# A nanobody against a putative quinol monooxygenase

The nanobody covered a mostly helical surface of a putative quinol monooxygenase from Rosenbergiella epipactidis, where two separate stretches of chain brought charged and nonpolar side chains together. All the structures and effects on binding described here came from computation, not experiment.

Target sequence: MTVEILARLKTKPEYAQTAHELLLRIVNETHKEEGCEEYQLHVDVEHCHHFVMTEKWRSQSDLDKHSHSAHIEALKSVMDKYFTEFSLFNMTRLS

Starting nanobody: DVQLVESGGGLVQPGGSLRLSCAASESIFRSFTVAWYRQGPGEQRELVAVIFADGYTIYADSVKGRFTISRDNAKNMVYLLMSNLRPEDTAVYYCNRNRRTPWGQGTQVTVSS

A model of the two together, with the target as the first chain:
């Protein structure tokens, strides 16, 4: 059963560029993971420090392995330094 | 199916240095992010340092300024240079790229006077 995720990330304004570059590195690493079907980073055009990651995973097991990957653990280690908000939503596509 | 093998641990005095090595059995290793972890007595495994494929690094606060992670893609190696070691750095050290890669045996680092 595929899993669809929306992650919302809000950076501290002074870290917006640094966080953006780290998130792009994470996108590149995540595309190499087995079971990653979509992993795309967006920025709010009106708020340059608000990001959205849209994700699709082959299975919950693949998503769980992703959450413990080195690149995600790296993100977690700097979360409080770069970000003021992080929210995850499990989604079902309606269209 | 890629195995990572740790080496270079040992007994060292406080303030001393060690370099740990992480070797892969396959050359695909140089395409991936690799991290060092450690597990002290009775503790959970914790992240120490990360190196991305492009060489970008991130460190846990507890080791920042004392440890250096690096990679040598020609040799399929990742290293952890540990300087100014403290007793609280005593642990089994492991390298890995994600939980899909089996954990190796680790390498014991003991910092003791």
């Amino acid at each position: 059963m595929t899993v669809e995720i929306l992650a919302r990330l809000k950076t501290k304004p002074e870290y917006a560029q640094t966080a953006h570059e780290l998130l792009l590195r994470i996108v590149n690493e995540t595309h190499k993971e087995e079971g990653c079907e979509e992993y795309q980073l967006h920025v709010d055009v009106e708020h340059c420090h608000h990001f959205v990651m849209t994700e699709k995973w082959r299975s919950q097991s693949d998503l769980d392995k992703h959450s413990h990957s080195a690149h995600i653990e790296a993100l977690k280690s700097v979360m409080d330094k770069y970000f003021t908000e992080f929210s995850l939503f499990n989604m079902t596509r309606l269209s | 199916d890629v195995q990572l093998v740790e080496s270079g641990g040992g007994l060292v005095q406080p303030g001393g240095s060690l370099r740990l090595s992480c070797a892969a059995s396959e050359s695909i290793f140089r395409s991936f992010t690799v991290a060092w972890y450690r597990q002290g007595p009775g503790e959970q495994r914790e992240l120490v340092a990360v190196i991305f494929a492009d060489g970008y690094t991130i460190y846990a606060d507890s080791v920042k300024g004392r440890f250096t992670i690096s990679r040598d893609n020609a040799k399929n190696m990742v290293y952890l240079l540990m300087s100014n070691l403290r007793p609280e750095d005593t642990a089994v050290y492991y390298c890995n790229r994600n939980r899909r890669t089996p954990w190796g045996q680790g390498t014991q680092v003991t910092v003791s006077s």

Residues are numbered sequentially along each chain, not by an antibody scheme. Each trial made substitutions in the nanobody and was compared with the parent sequence, the best design up to that point. The partners these residues touched always belong to the target.

## Trial 1: phenylalanine 32 to tyrosine, arginine 100 to serine

Phe32 in CDR1 grazed the target's Glu29 and Lys32, while Arg100 in CDR3 made a salt bridge and a hydrogen bond with Glu34. The pair gave a predicted gain and was carried forward. Tyr32 stayed peripheral, and Ser100 lay against Lys65. The Glu34 bridge was apparently dispensable, but neither substitution could be credited alone.

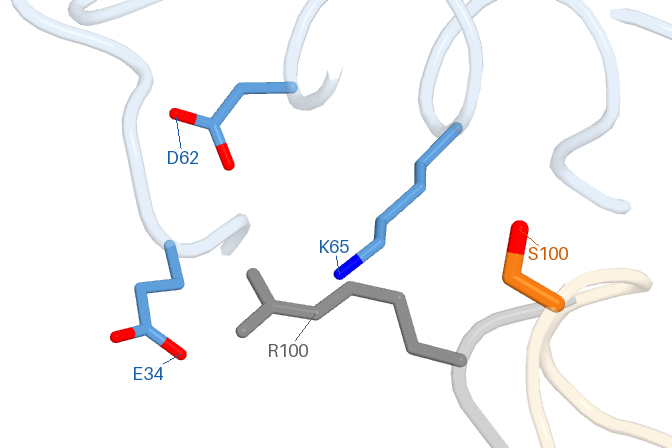
Arginine 100 to serine, with the old side chain gray, the new one orange, and the target's Glu34, Asp62 and Lys65 blue. In every panel, a dashed line is a polar contact in that particular model; a bond that most other predictions lack is treated as absent in the text.

## Trial 2: phenylalanine 52 to histidine

Phe52 in CDR2 nestled among Leu22, Arg25, Glu29, His71 and Ala74, reaching both stretches of the site. Histidine was expected to hurt badly and was rejected. The variant could not be placed reliably on the target, perhaps because a polar ring suited this partly greasy hollow poorly.

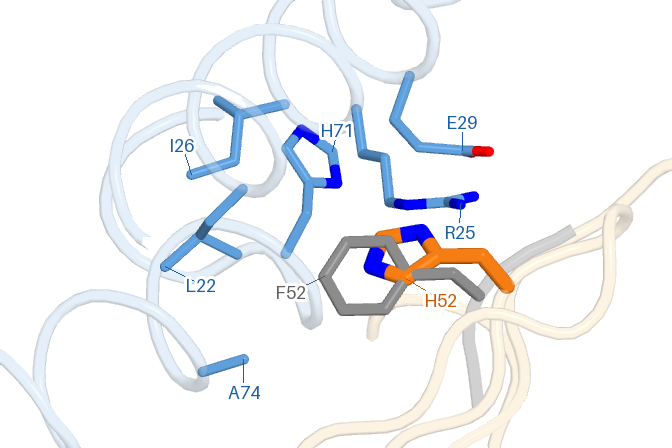
Phenylalanine 52 to histidine, among the target's Leu22, Arg25, Glu29, His71 and Ala74.

## Trial 3: arginine 99 to isoleucine

Arg99 in CDR3 rested against His68 and formed a salt bridge with Glu73. With isoleucine the modelled interaction became much stronger, and this became the parent sequence.

Ile99 touched both residues and added a backbone hydrogen bond to His68. Elsewhere in the nanobody, Asn98 reached His68, Phe52 reached Ile26 and Asp1 paired with Lys65, while Tyr37 let go of Glu73. The gain may have owed more to this resettling than to the isoleucine side chain itself.

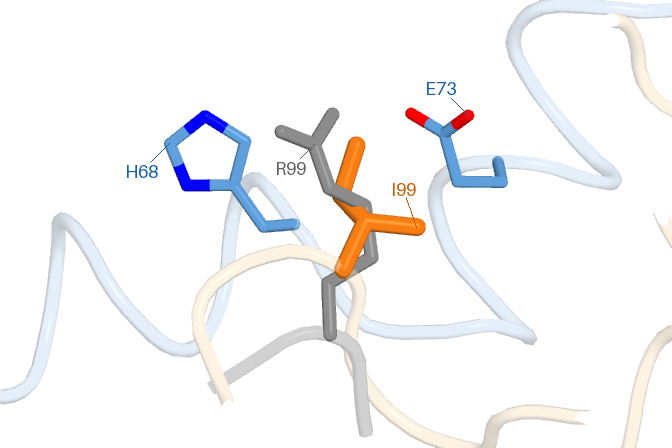
Arginine 99 to isoleucine, beside the target's His68 and Glu73.

## Trial 4: aspartate 54 to glutamate, asparagine 98 to valine

Asp54 in CDR2 held a salt bridge with Arg25. Asn98 in CDR3 hydrogen-bonded to the backbone of Lys65 and also touched His68 and Ser69. The variant was far less likely to bind, by the model, and was dropped.

Glu54 only brushed Arg25, and Val98, whose side chain cannot hydrogen-bond, had no stable partner. The nanobody's Asp1 also lost Lys65, and its Ile58 lost Val78. Either substitution could have been responsible.

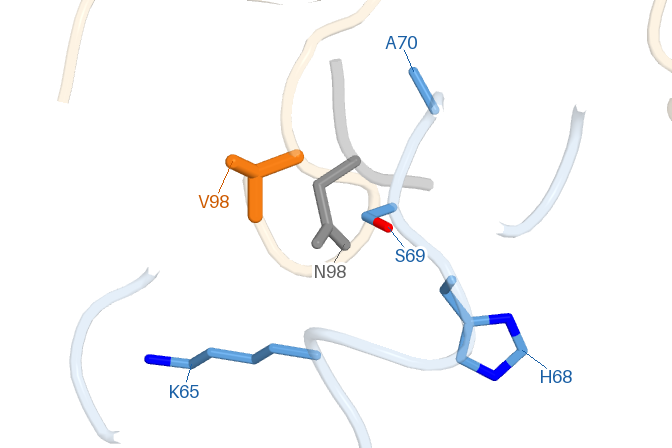
Asparagine 98 to valine, near the target's Lys65, His68, Ser69 and Ala70.

## Trial 5: phenylalanine 52 to leucine

Phe52 now touched Leu22, Arg25, Ile26, Glu29, His71 and Ala74. Leucine brought a predicted loss, so phenylalanine stayed. Leu52 reached only Arg25, and the nanobody's Ile58 slipped off Val78. A short, branched side chain probably fitted the hollow poorly despite being nonpolar.

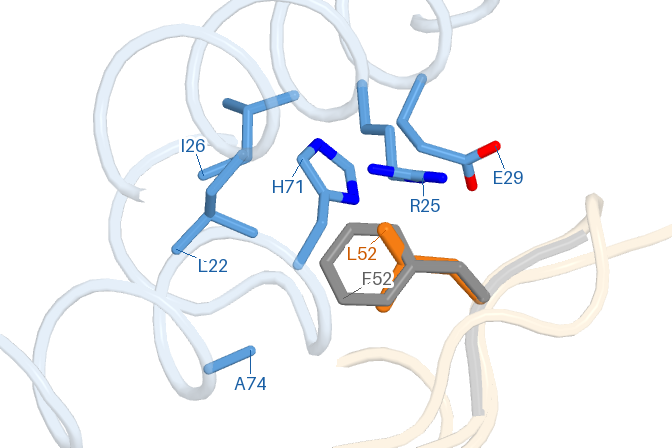
Phenylalanine 52 to leucine, with the target's Leu22, Arg25, Ile26, Glu29, His71 and Ala74.

## Trial 6: isoleucine 58 to tyrosine

Ile58 in CDR2 sat against the nonpolar Leu22 and Val78. The modelled interaction grew much weaker with tyrosine, which was not kept. Tyr58 made no lasting contact, suggesting that its long, rigid side chain could not settle where a compact aliphatic one had.

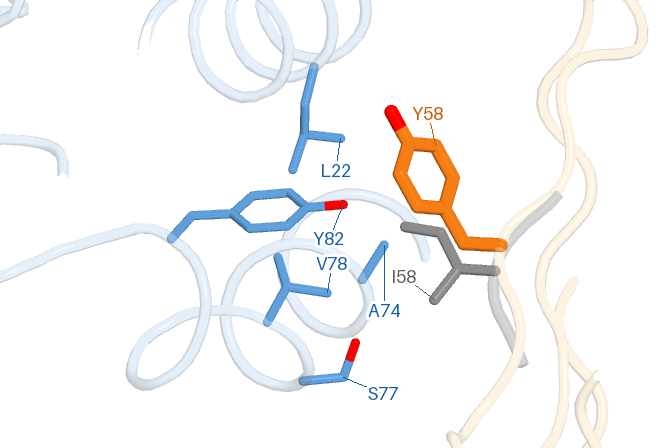
Isoleucine 58 to tyrosine, near the target's Leu22, Ala74 and Val78.

## Trial 7: threonine 33 to alanine, valine 34 to methionine, alanine 53 to threonine, isoleucine 99 to arginine

In CDR1, Thr33 bonded to Glu29 through both backbone and side chain and touched Ala70 and His71, while Val34 skimmed Ala70. Ala53 in CDR2 was only marginally in contact with Glu29 and Lys32, and Ile99 lay against His68 and Glu73. Together the substitutions were expected to help, and all were carried forward.

Ala33 retained only the backbone bond, and Met34 remained marginal. Thr53 hydrogen-bonded to Glu29 and Lys32, seemingly taking over the polar role of Thr33. Arg99 restored the Glu73 salt bridge while keeping the backbone bond to His68. The nanobody's Leu47 gained Glu73 and its Val50 gained Ala70, though its Asp1 lost Lys65. The new bonds plausibly contributed, but no substitution was isolated.

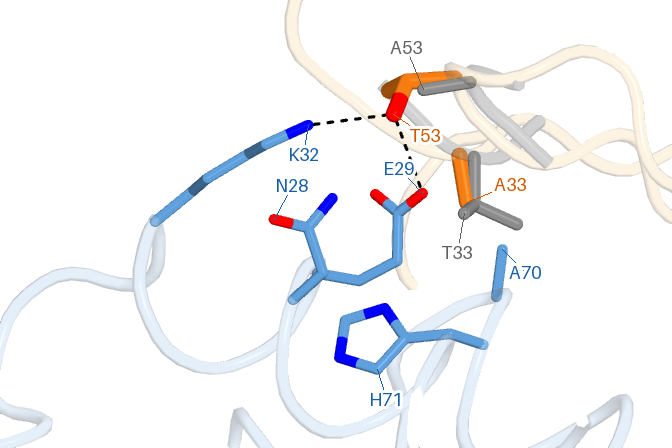
Threonine 33 to alanine and alanine 53 to threonine, with the target's Glu29, Lys32, Ala70 and His71.

## Trial 8: valine 50 to tyrosine

Val50 in CDR2 faced Ala70 and Ala74. Tyrosine produced a large predicted loss and was discarded. It touched both alanines and His71, but the nanobody's Phe52 lost His71 and Ala74, and its Thr53 lost the backbone bond to Glu29. The extra bulk probably pushed these neighbours out of place.

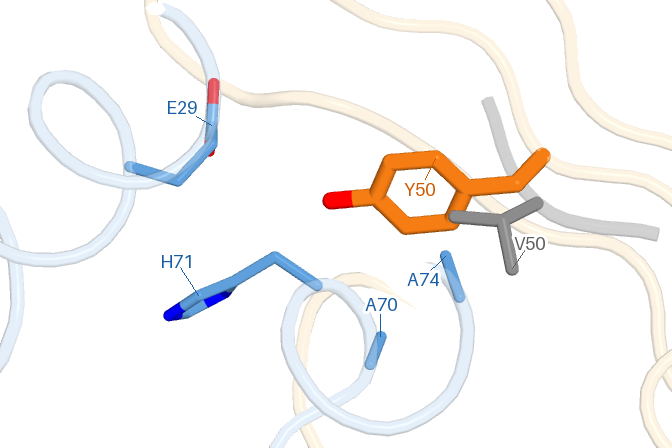
Valine 50 to tyrosine, facing the target's Ala70, His71 and Ala74.

## Trial 9: serine 100 to glutamate

Ser100 in CDR3 now leaned on His68. Glutamate left the modelled interaction essentially unchanged, and serine was retained. Glu100 touched Lys65 as well as His68 but formed no salt bridge, which may be why its charge earned nothing.

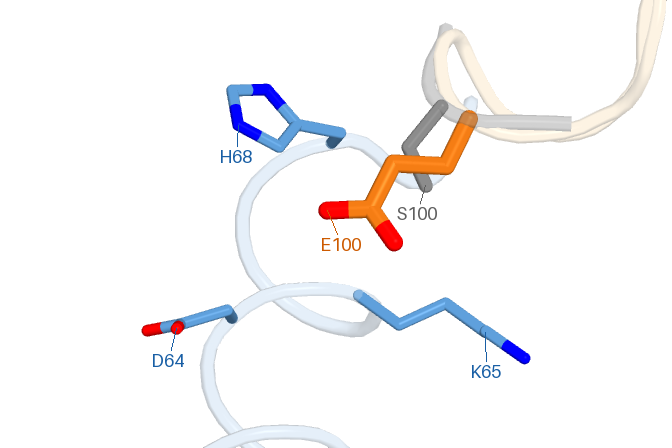
Serine 100 to glutamate, beside the target's Asp64, Lys65 and His68.

## Trial 10: isoleucine 58 to leucine

In this parent sequence, Ile58 contacted Leu22 and Ala74. The leucine variant was about as likely to bind, by the model, and was not adopted. It kept the same partners, so aliphatic character and size seemed to matter more here than branching.

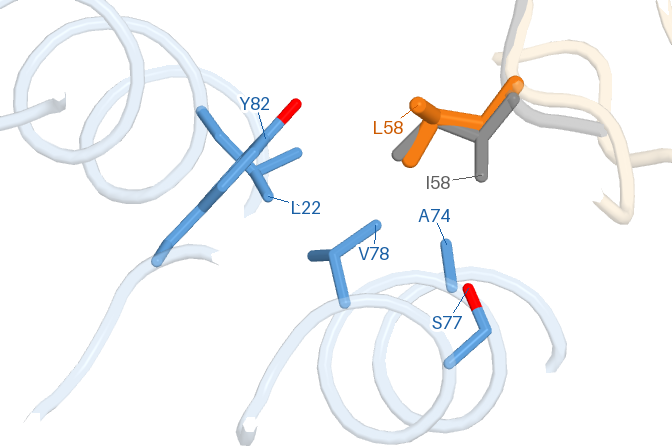
Isoleucine 58 to leucine, with the target's Leu22, Ala74 and Val78.

## Trial 11: aspartate 54 to tryptophan, arginine 97 to valine

Asp54 was paired with Arg25. Arg97 in CDR3 made a backbone hydrogen bond with Ala70, its charge close to the similarly positive Lys65. The combination was expected to hurt severely and was set aside. No dependable binding position emerged. Trading a salt bridge for a bulky ring was a plausible cause, but valine may have shared the blame.

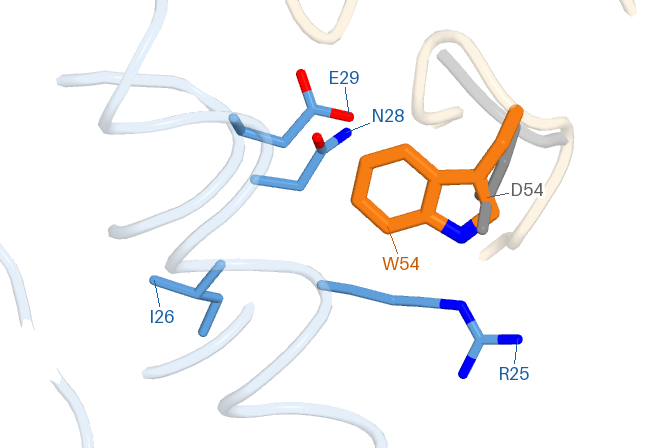
Aspartate 54 to tryptophan, laid onto the earlier design's pose near the target's Arg25, Asn28 and Glu29.

## Trial 12: arginine 97 to tyrosine

Arg97 still bonded to Ala70 through its backbone and sat near Lys65. Tyrosine brought neither a predicted gain nor a loss, so the parent sequence stood. The like-charge pairing disappeared and the backbone bond survived, suggesting that the repulsion had cost little.

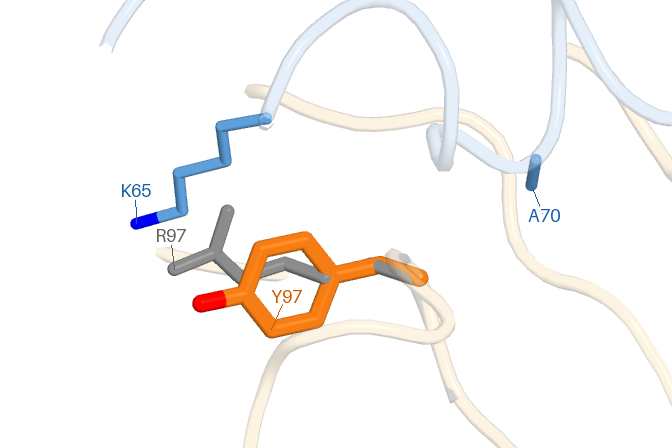
Arginine 97 to tyrosine, beside the target's Lys65 and Ala70.

## Trial 13: phenylalanine 52 to tyrosine

Phe52 occupied the hollow lined by Leu22, Arg25, Ile26, Glu29, His71 and Ala74. Adding a hydroxyl made binding far less likely, by the model, and the change was rejected. Tyr52 kept every partner and even hydrogen-bonded to the backbone of His71, so the contacts did not explain the result. As with histidine, burying a polar group may have been costly.

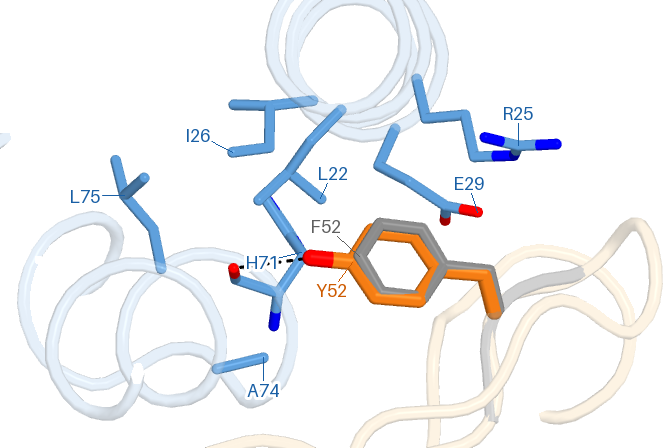
Phenylalanine 52 to tyrosine, among the target's Leu22, Ile26, His71, Ala74 and Leu75.

## Trial 14: tyrosine 56 to phenylalanine, arginine 99 to lysine

Tyr56 in CDR2 lay against Arg25, while Arg99 engaged His68 and Glu73. Predicted binding held level, and neither substitution was kept. Phe56 and Lys99 reproduced the old contacts, including the salt bridge, so neither the hydroxyl nor the guanidinium group appeared essential.

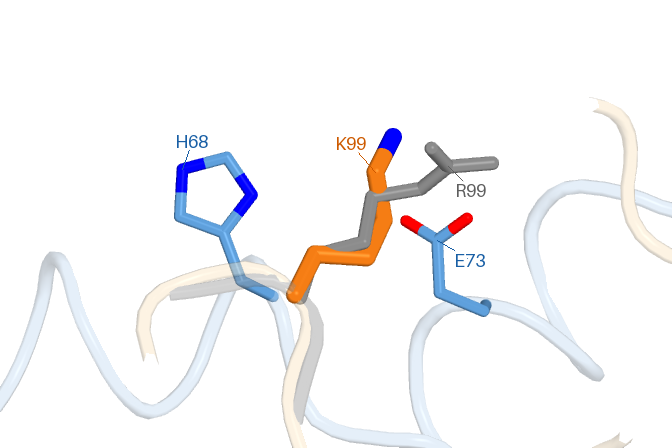
Arginine 99 to lysine, with the target's His68 and Glu73.

## Trial 15: valine 50 to leucine, arginine 97 to tyrosine

Val50 sat against Ala70 and Ala74, and Arg97 bonded to the backbone of Ala70. The modelled interaction weakened sharply, leaving the parent sequence in place.

Both new residues kept those contacts, but the nanobody's Leu47 lost Glu73 and its Ile58 lost Leu22. Since Tyr97 alone had been neutral, Leu50 was the likely cause. Even one extra carbon may have held the surfaces apart.

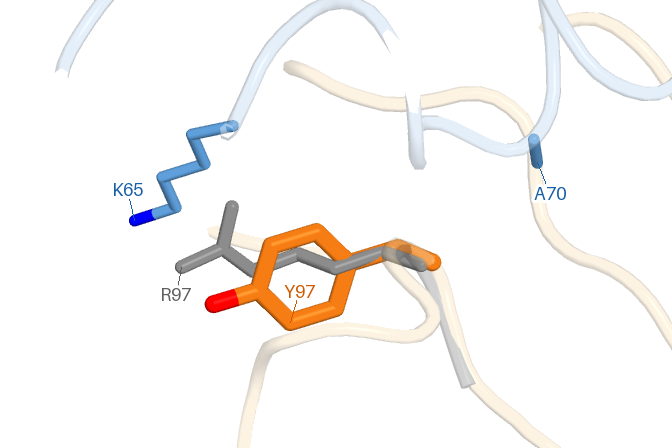
Arginine 97 to tyrosine, near the target's Lys65 and Ala70.

## Trial 16: tyrosine 32 to glycine, tyrosine 56 to alanine

The nanobody's Tyr32 grazed Glu29, and its Tyr56 rested on Arg25. Removing both rings was expected to make little difference, and the variant was not adopted. Gly32 remained peripheral and Ala56 still touched Arg25, as now did the side chain of the nanobody's Asp54. Its Phe52 lost Ile26 and its Arg99 loosened against His68, but neither tyrosine ring seemed to bear much load.

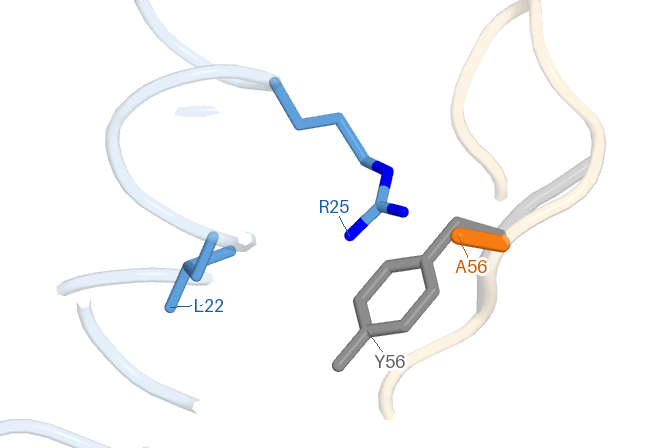
Tyrosine 56 to alanine, beside the target's Leu22 and Arg25.

## Trial 17: phenylalanine 52 to methionine

Phe52 again spanned the hollow from Leu22 and Ile26 across to His71 and Ala74. With methionine the modelled interaction stayed about as strong, and phenylalanine was retained. Met52 touched only Glu29 and His71, so the contacts did not account for this tolerance. Its flexible, unbranched, nonpolar chain may have adapted where leucine could not.

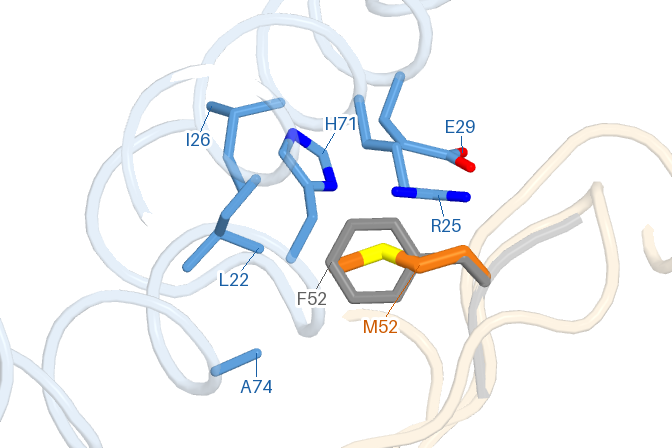
Phenylalanine 52 to methionine, with the target's Leu22, Arg25, Glu29, His71 and Ala74.

## Trial 18: alanine 35 to proline, tyrosine 56 to aspartate, asparagine 96 to phenylalanine, arginine 97 to alanine

Ala35 in CDR1 and Asn96 in CDR3 only skimmed Ala70, Tyr56 lay on Arg25, and Arg97 made its backbone bond to Ala70. The set gave a large predicted loss and was dropped. The complex could not be modelled with any certainty. Proline might have distorted its strand, or phenylalanine crowded Ala70, but the effects could not be separated.

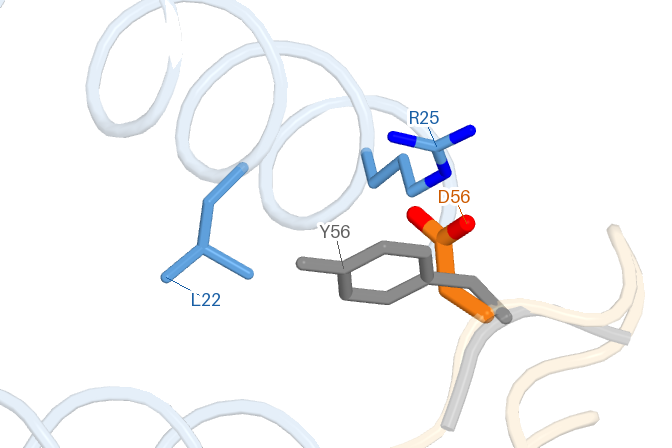
Tyrosine 56 to aspartate, laid onto the earlier design's pose beside the target's Leu22 and Arg25.

## The final design

The best design was the one from trial 7. It had a confidently modelled interface and was far more likely to bind than the start, by the model. It carried Tyr32, Ala33, Met34, Thr53 and Ser100, with position 99 back at arginine.

Final nanobody: DVQLVESGGGLVQPGGSLRLSCAASESIFRSYAMAWYRQGPGEQRELVAVIFTDGYTIYADSVKGRFTISRDNAKNMVYLLMSNLRPEDTAVYYCNRNRSTPWGQGTQVTVSS

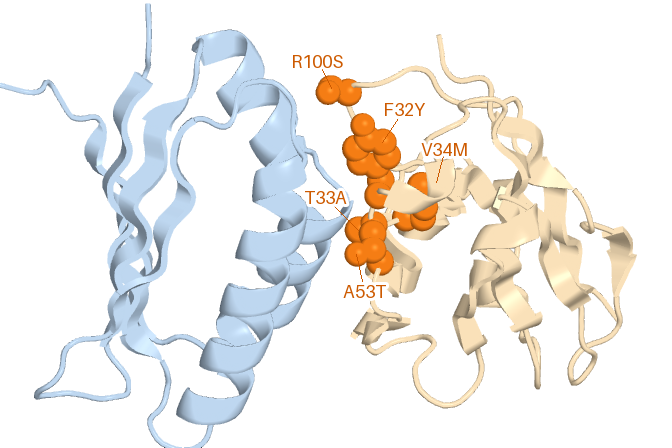
The final complex, with the target pale blue, the nanobody pale orange, and side chains that differ from the start as orange spheres.

## What this target wants from a binder

The predictions favored a close-fitting nonpolar centre in CDR2. Nanobody position 52 suited phenylalanine or methionine, position 50 a side chain as small as valine against the target's Ala70 and Ala74, and position 58 isoleucine or leucine against its Leu22.

Around that centre, the favored design paired Thr53 with the target's Glu29 and Lys32, Asp54 with its Arg25, and Asn98 with its Lys65 backbone, although none was tested alone. The backbone at nanobody positions 33, 97 and 99 bonded to Glu29, Ala70 and His68, respectively. Arginine or lysine at 99 paired with Glu73, but isoleucine's earlier gain suggested that the backbone bond mattered more than the charge. Nanobody positions 32, 56, 97 and 100 tolerated some quite different side chains.

The predictions argued against polar rings or leucine at 52, added bulk at 50 and tyrosine at 58, and for caution in replacing Asp54 or Asn98.